# Fitting an antibody to ribosomal protein uL18

How does an antibody hold a surface where greasy side chains lie among charged ones and exposed backbone? It must cover the hydrophobic patches while offering partners to the polar groups it takes out of water. That is the problem posed by this site on large ribosomal subunit protein uL18 from Mycoplasmoidaceae.

The target sequence, which may be one domain of the protein: MKRINFSRAKQRALRAKRLHVKIRNLQLAANKPVLVITKTNAHIWAQLICYNKNITLASSSSVQLDLQNGNKDNARLVGVDIAKKALAQGFKQVIFNKNGAKYHGRIKALADAAREAGLEF

The starting antibody Fv: VH: QVQLVQSGAEMKKPGSSVKVSCKASGGSLDNDSIDWVRQAPGQGLEWMGGIGIFYGAPKYAEKFQGRLTITADRATNTAYMELSSLRFEDTAIYYCARTDYASPPPVRFPYWGQGTLVTVSS VL: DIVMTQSPLSLPVTPGEPASISCRSNQSLLFGGSLTYLNWYLQRPGQSPQVLIYFASRRAPGVPDRFSGSGSGTDFTLKISRVEAEDVGVYYCMQDAYPPYTFGPGTKVDIK

The predicted pose of the binder on its target:
Amino acid sequence: MKRINFSRAKQRALRAKRLHVKIRNLQLAANKPVLVITKTNAHIWAQLICYNKNITLASSSSVQLDLQNGNKDNARLVGVDIAKKALAQGFKQVIFNKNGAKYHGRIKALADAAREAGLEF
Amino acid sequence: QVQLVQSGAEMKKPGSSVKVSCKASGGSLDNDSIDWVRQAPGQGLEWMGGIGIFYGAPKYAEKFQGRLTITADRATNTAYMELSSLRFEDTAIYYCARTDYASPPPVRFPYWGQGTLVTVSS
Amino acid sequence: DIVMTQSPLSLPVTPGEPASISCRSNQSLLFGGSLTYLNWYLQRPGQSPQVLIYFASRRAPGVPDRFSGSGSGTDFTLKISRVEAEDVGVYYCMQDAYPPYTFGPGTKVDIK
């Protein structure tokens, strides 16, 4: 078994952890909420979080919207929905956190839709 | 249960201002948005603007820009609207409405205050 | 601003019979896919509005099964399968797709 596969997985996990801490510190300094994206094979979630007050300002998901799955098309709907909820509360500029996932596929679809709806990140 | 309690009826003269309060109680209030909707006698509903109580900036319908000020006081869980330069056509019942954007289901304005009648007359 | 219209403006009904209310927008309320940002509210006499339907077709919590919404884009319908006495009041559609959020003029449902 190649040790390089275990080392790459460990390095990905460490990089994600460092990025998470950096984004939290940026939120504290900028006083902007953080748009956090989480996905599984079945569904996708978006949350708008204020870490300095430890509250969730808005949430949306393919589960909450009663969608069959979190594919690209449904991820776009989640992106529109979370953006509208943010803008309705007066938040236009946010910090984006894809929680260690690659910026493509469903994550990109969600993010693109959120930007099209008026969110800036 | 979630309740929104508004201040009492107001009699105002043209050119003056009115400030209406909306106090939220029950449930978690940290995530709430308060919007203002008015209804002139015998007329339909008209959205005026809103504010996220905890962290948001106010938003206004362009029709009210310059005359309407929406504020919130987190310590008392109270939102306010102030409408200045009152005209006869501003006579209406003014409602506040509450939305929780952090919790399902994603329903707009599930909770409303009892309404505040503002009468503008000379 | 998105203009919402409703038809009819007055709807006399007999309890136990179906009722249907139309709502039309002058712009599409679809945004980003298949979700339609259209809501229905009931305002009973002397009361504040209460939400019935969101996303054009989904019942808000506690709303009886006799209420159903349909439509997409620009044309929407609220149906009451069997009108009850407590259903009298004014029904409003409202779009929250684009600010300013706008209501239809209302449909007054009354018992014959």

Binder residues are marked HC for the heavy chain and LC for the light chain, and numbering runs sequentially along each chain instead of following an antibody scheme. All structures and outcomes here are computed predictions, untested by experiment. Each variant is compared with the parent sequence, meaning the best design up to that point.

## The heavy chain's second loop

HC G52, in CDR-H2, only grazes target Q89. What does adding a methyl group with HC G52A do? The prediction is essentially unchanged, and the parent sequence stays. Alanine now rests against target Q89, while HC N31 loses its hydrogen bond to the backbone of target T56, so the two effects may cancel.

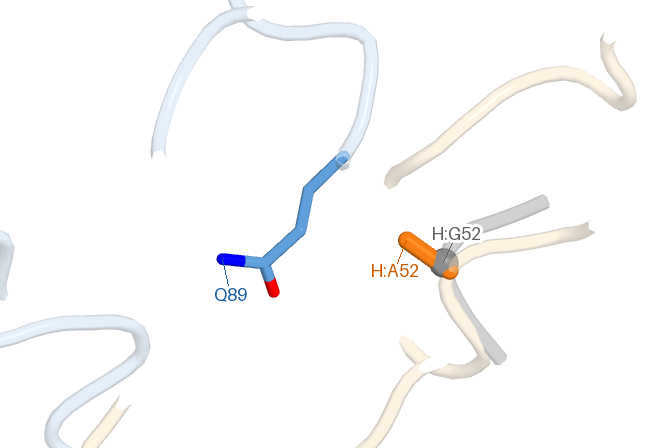
HC G52A is shown beside target Q89, with the old side chain in gray, the new one in orange and the target in blue. In every panel, a dashed line is a polar contact in that particular model; only those that persist from model to model count as bonds in the text.

HC Y55 lies against target C50 and F91 and hydrogen bonds to target N52. Does it matter if HC Y55F removes the hydroxyl? There is no clear predicted gain or loss, and tyrosine is kept. Phenylalanine gives up the hydrogen bond but touches target C50, L57 and F91, which suggests that the ring does most of the work on this hydrophobic patch.

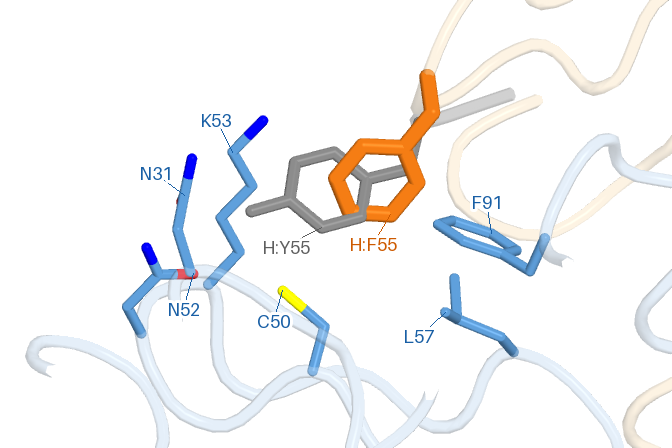
HC Y55F is shown with target N31, C50, N52, K53, L57 and F91.

## The first loop of each chain

LC G32, in CDR-L1, sits at the edge of contact with target R76, L77 and V80. What happens when LC G32W puts the largest side chain there? The result is a predicted loss. Tryptophan settles on different helical residues, target E116 and A117. Perhaps the loop needs glycine's backbone freedom or has little room for bulk; either way, new contacts alone do not guarantee a better design.

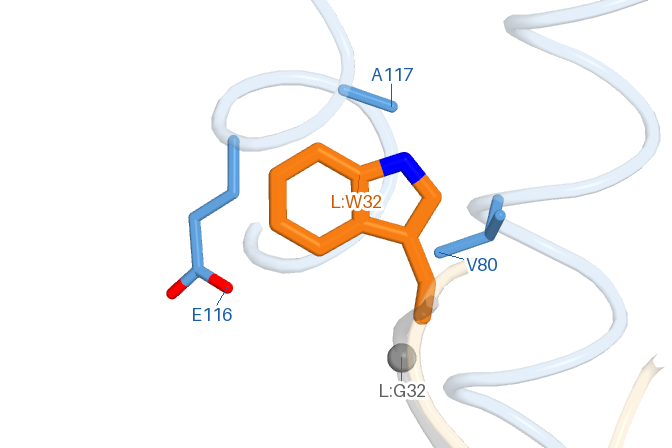
LC G32W is shown with target V80, E116 and A117.

HC S33, in CDR-H1, brushes target A88 and Q89. How does the longer polar side chain of HC S33Q fare? It brings a predicted gain, and this variant becomes the parent sequence.

Glutamine still only brushes the same residues, and the changes appear in the other chain. LC D96 forms a salt bridge with target K84, LC L35 gains contact with target V80 and D81, and the backbone of LC A97 loses its hydrogen bond to target K84. The mutation may act indirectly, by shifting how the whole antibody sits.

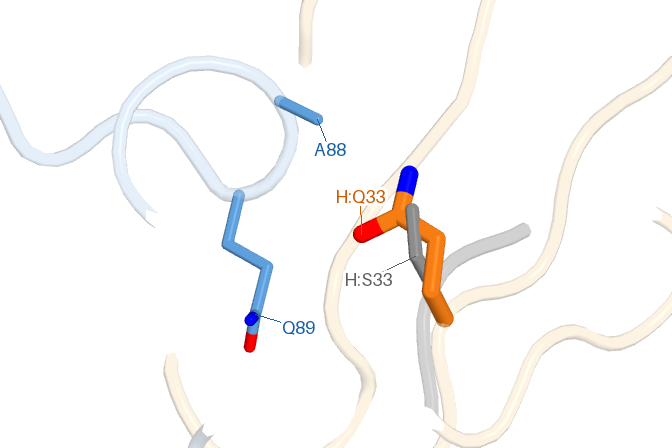
HC S33Q is shown with target A88 and Q89.

LC L35 now leans on target L77, V80 and D81 along a helix. Does moving its branch point with LC L35I change anything? The variant comes out about level, so leucine remains. Isoleucine touches target L65 and L77, and HC Y55 loses contact with target L57. Either aliphatic shape appears able to find hydrophobic surface here.

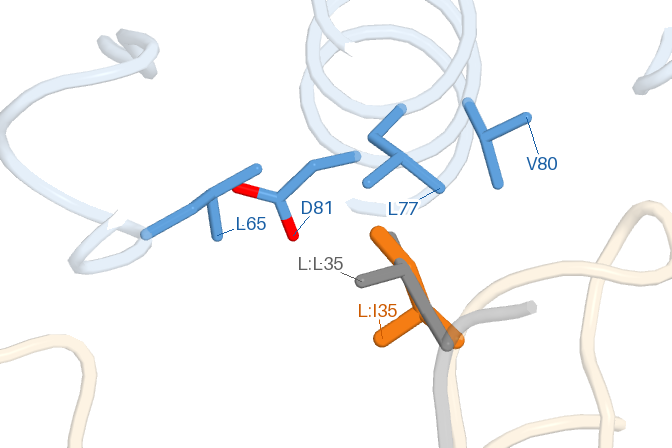
LC L35I is shown with target L65, L77, V80 and D81.

## The second loop of each chain

LC R58, in CDR-L2, lies against target L65 and hydrogen bonds to its backbone. What follows from LC R58T, which substitutes a short, neutral, polar side chain? A large predicted loss follows. Threonine makes no lasting contact with the target, and elsewhere HC D30 comes away from target I55 and LC L35 from target V80. Threonine can donate a hydrogen bond, but it is probably too short to deliver one here.

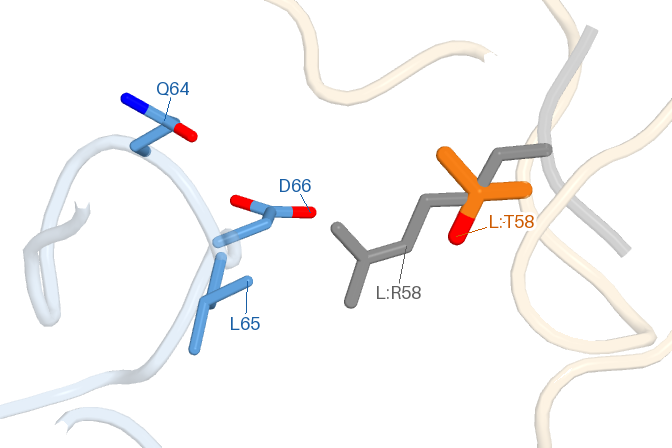
LC R58T is shown with target Q64, L65 and D66.

What if LC R58W replaces that same arginine, bonded to target L65, with a broad aromatic ring? This is also a predicted loss, though a smaller one. Tryptophan touches target L65 and D66 without making the backbone hydrogen bond. The salt bridge from LC D96 to target K84 also goes, as does the contact of LC L35 with target V80. Covering this spot seems an incomplete substitute for bonding to it.

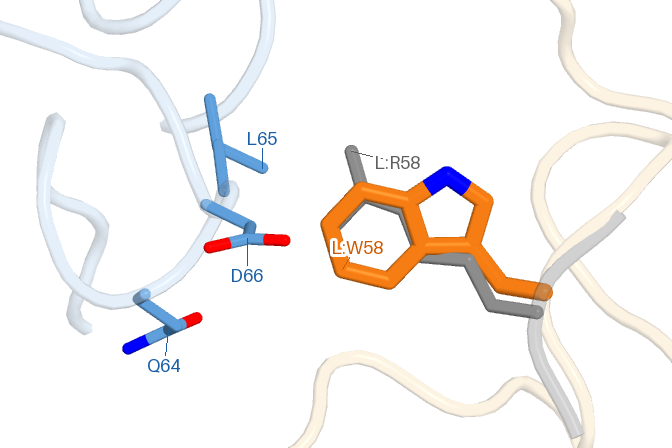
LC R58W is shown with target Q64, L65 and D66.

In the current parent sequence, HC Y55 covers target C50, L57 and F91. How does this patch respond to the bigger ring of HC Y55W? The prediction hardly moves, and the mutation is not kept. Tryptophan holds those contacts and also reaches target K53, so the patch seems to have room for extra bulk without rewarding it.

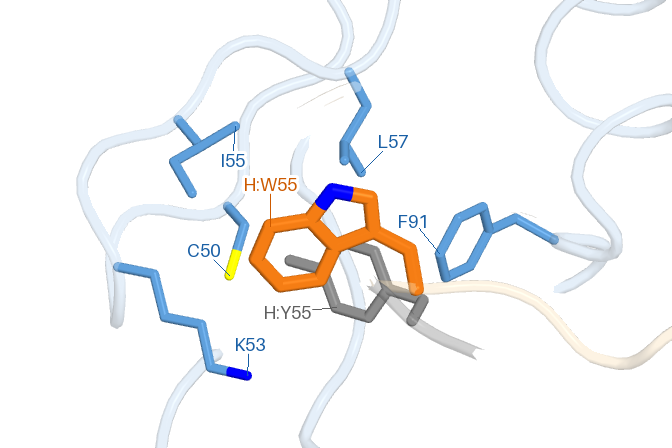
HC Y55W is shown with target C50, K53, I55, L57 and F91.

## The heavy chain along the target's strands

HC A102, in CDR-H3, touches target T56 while its backbone hydrogen bonds to target S59. What comes of adding hydrophobic bulk with HC A102L? The variant shows a predicted loss. Leucine contacts target T56 and A58, but its backbone bond goes to target Q64 instead of S59, and HC P106 loses contact with target Q64. The larger side chain probably displaces the loop.

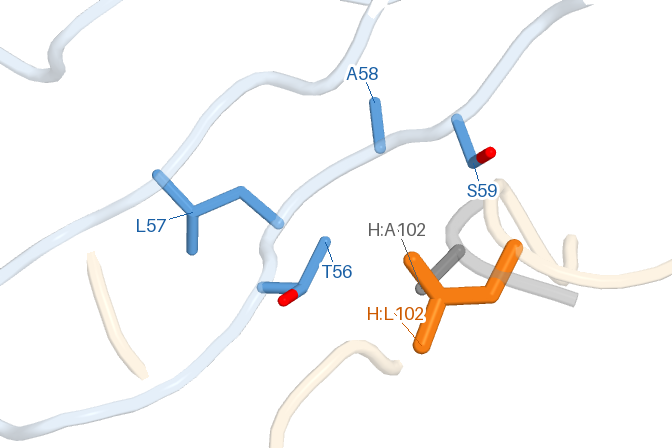
HC A102L is shown with target T56, L57, A58 and S59.

Threonine is a more modest enlargement of the alanine beside target T56 and S59. Where does HC A102T land? It too gives a predicted loss, so alanine stays. Threonine touches target T56 and A58 and keeps the backbone bond to target S59, yet HC P106 again leaves target Q64, and the LC D96 salt bridge breaks. Losing the bond to target S59 therefore cannot explain both results, whereas crowding of the loop could.

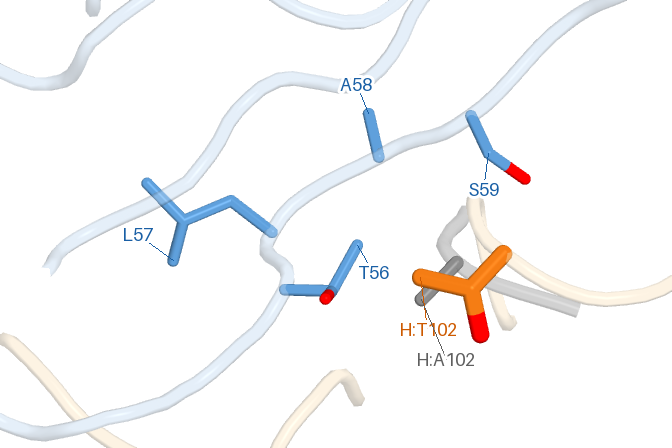
HC A102T is shown with target T56, L57, A58 and S59.

With HC Y55 on target C50, L57 and F91, does HC Y55F behave differently now that HC S33Q is present? Once more the prediction is about even, and tyrosine remains. Phenylalanine keeps the same partners, while HC F54 gains contact with target L57 and LC L35 loses target V80. The similar showing of tyrosine, phenylalanine and tryptophan suggests that the exact ring matters little.

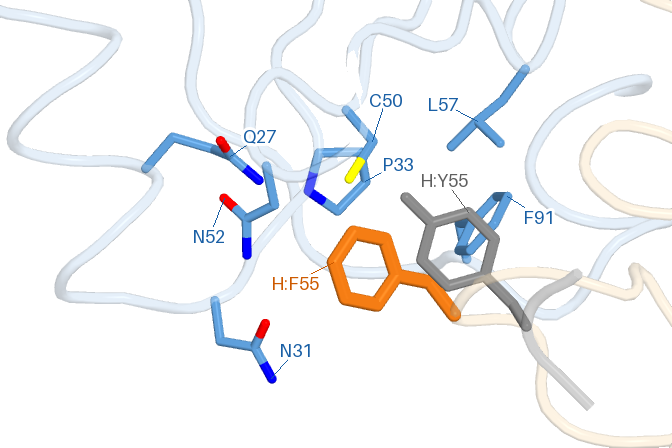
HC Y55F is shown among target residues including C50, N52, L57 and F91.

HC S103, in CDR-H3, makes only glancing contact with target S59. What is the effect of removing its side chain with HC S103G? The effect is a predicted loss. Glycine skims target S59 and Q64, and LC L35 slips off target V80. The local contacts explain little, though glycine may make the loop too flexible.

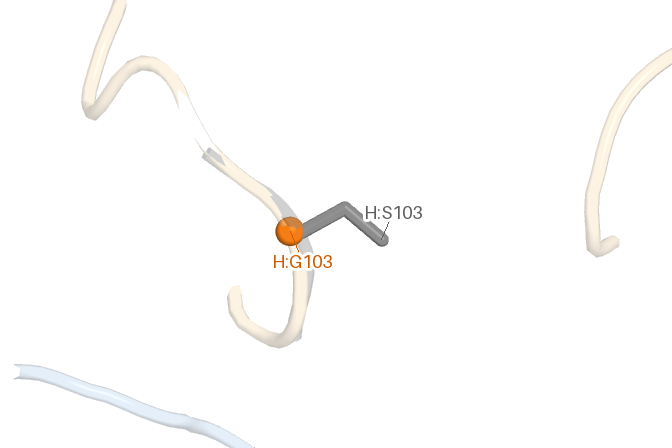
HC S103G is shown with no target residue near enough to be drawn.

## The light chain along the target's helices

LC A97, in CDR-L3, lies just within reach of target K84. Does the hydroxyl added by LC A97S make a difference? It yields a predicted gain and joins HC S33Q in the parent sequence. Serine's contact with target K84 is just as faint, and HC D30 loses contact with target I55. These contacts do not account for the gain.

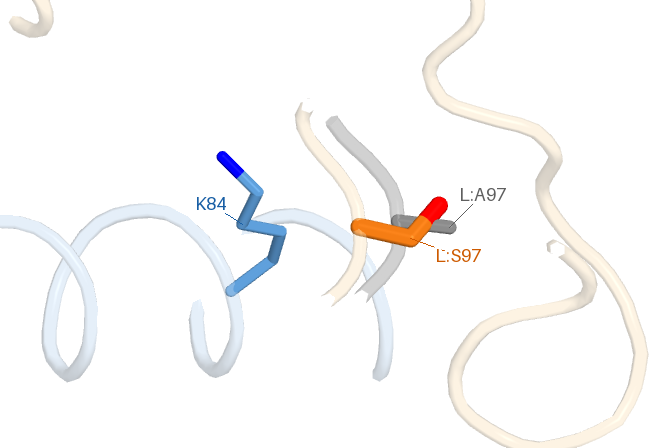
LC A97S is shown with target K84.

LC R58 still hydrogen bonds to the backbone of target L65. How does the new parent sequence take LC R58G? The answer is a predicted loss, and arginine is retained. Glycine has no stable contact with the target. All three replacements at this position lose the backbone hydrogen bond, which makes it the likely common cause, although it does not explain why threonine costs the most.

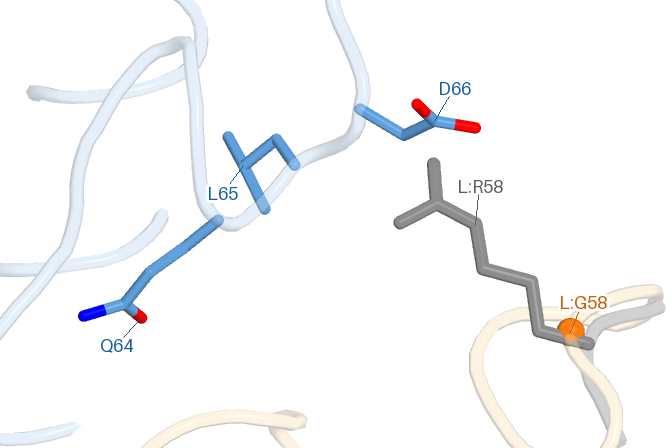
LC R58G is shown with target Q64, L65 and D66.

LC Y37 hydrogen bonds to target D81 and rests on target K84. What happens when LC Y37I swaps its ring and hydroxyl for an aliphatic branch? The prediction holds roughly steady, and the parent sequence stands. Isoleucine keeps the contact with target K84 but loses the hydrogen bond. Meanwhile, HC R108 no longer sits close to target K84, and separating these positive charges may offset the missing bond.

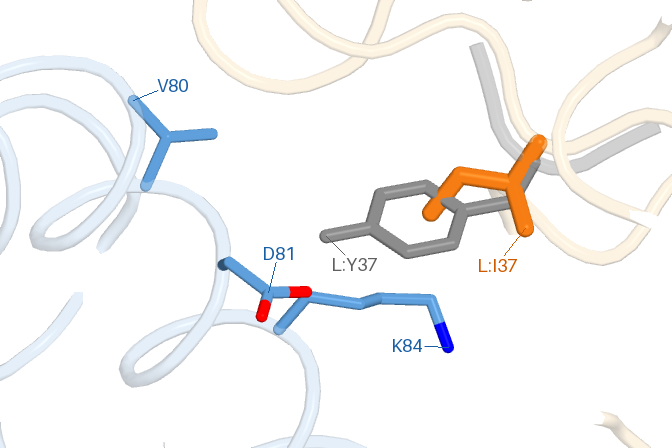
LC Y37I is shown with target V80, D81 and K84.

## The whole interface

The best design is HC S33Q/LC A97S, a large predicted gain over the start, with a confidently modelled interface.

Its sequence: VH: QVQLVQSGAEMKKPGSSVKVSCKASGGSLDNDQIDWVRQAPGQGLEWMGGIGIFYGAPKYAEKFQGRLTITADRATNTAYMELSSLRFEDTAIYYCARTDYASPPPVRFPYWGQGTLVTVSS VL: DIVMTQSPLSLPVTPGEPASISCRSNQSLLFGGSLTYLNWYLQRPGQSPQVLIYFASRRAPGVPDRFSGSGSGTDFTLKISRVEAEDVGVYYCMQDSYPPYTFGPGTKVDIK

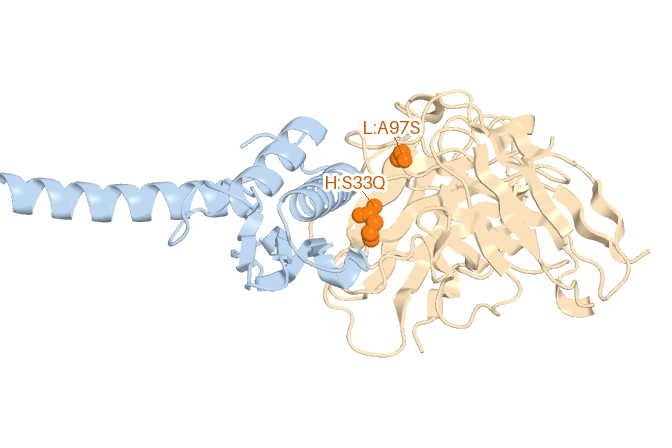
The final complex is shown with the target in pale blue, the binder in pale orange and the side chains that differ from the start as orange spheres.

What, then, does this target want? Along its strands, the predictions favor a closely fitted CDR-H3. HC Y101 lies against target A58, K85, A88 and Q89, and the backbones of HC Y101 and HC A102 both bond to target S59. Alanine is preferred to leucine or threonine at HC 102, and serine to glycine at HC 103. At HC 55, any of the three aromatic rings tried can cover target C50, L57 and F91.

Along the helices, the predictions favor arginine at LC 58, a long hydrogen bond donor that reaches the backbone of target L65. Leucine or isoleucine serves at LC 35, and tyrosine or isoleucine at LC 37. LC F31 and LC F55 supply hydrophobic contact and LC D96 pairs with target K84, although these positions, like HC Y101, are never varied.

At the fringes of contact, the predictions favor neutral polar side chains at two positions: glutamine at HC 33 and serine at LC 97. They argue against replacing LC R58, enlarging HC A102, putting glycine at HC 103 or putting tryptophan at LC 32, even when the mutation touches more of the target.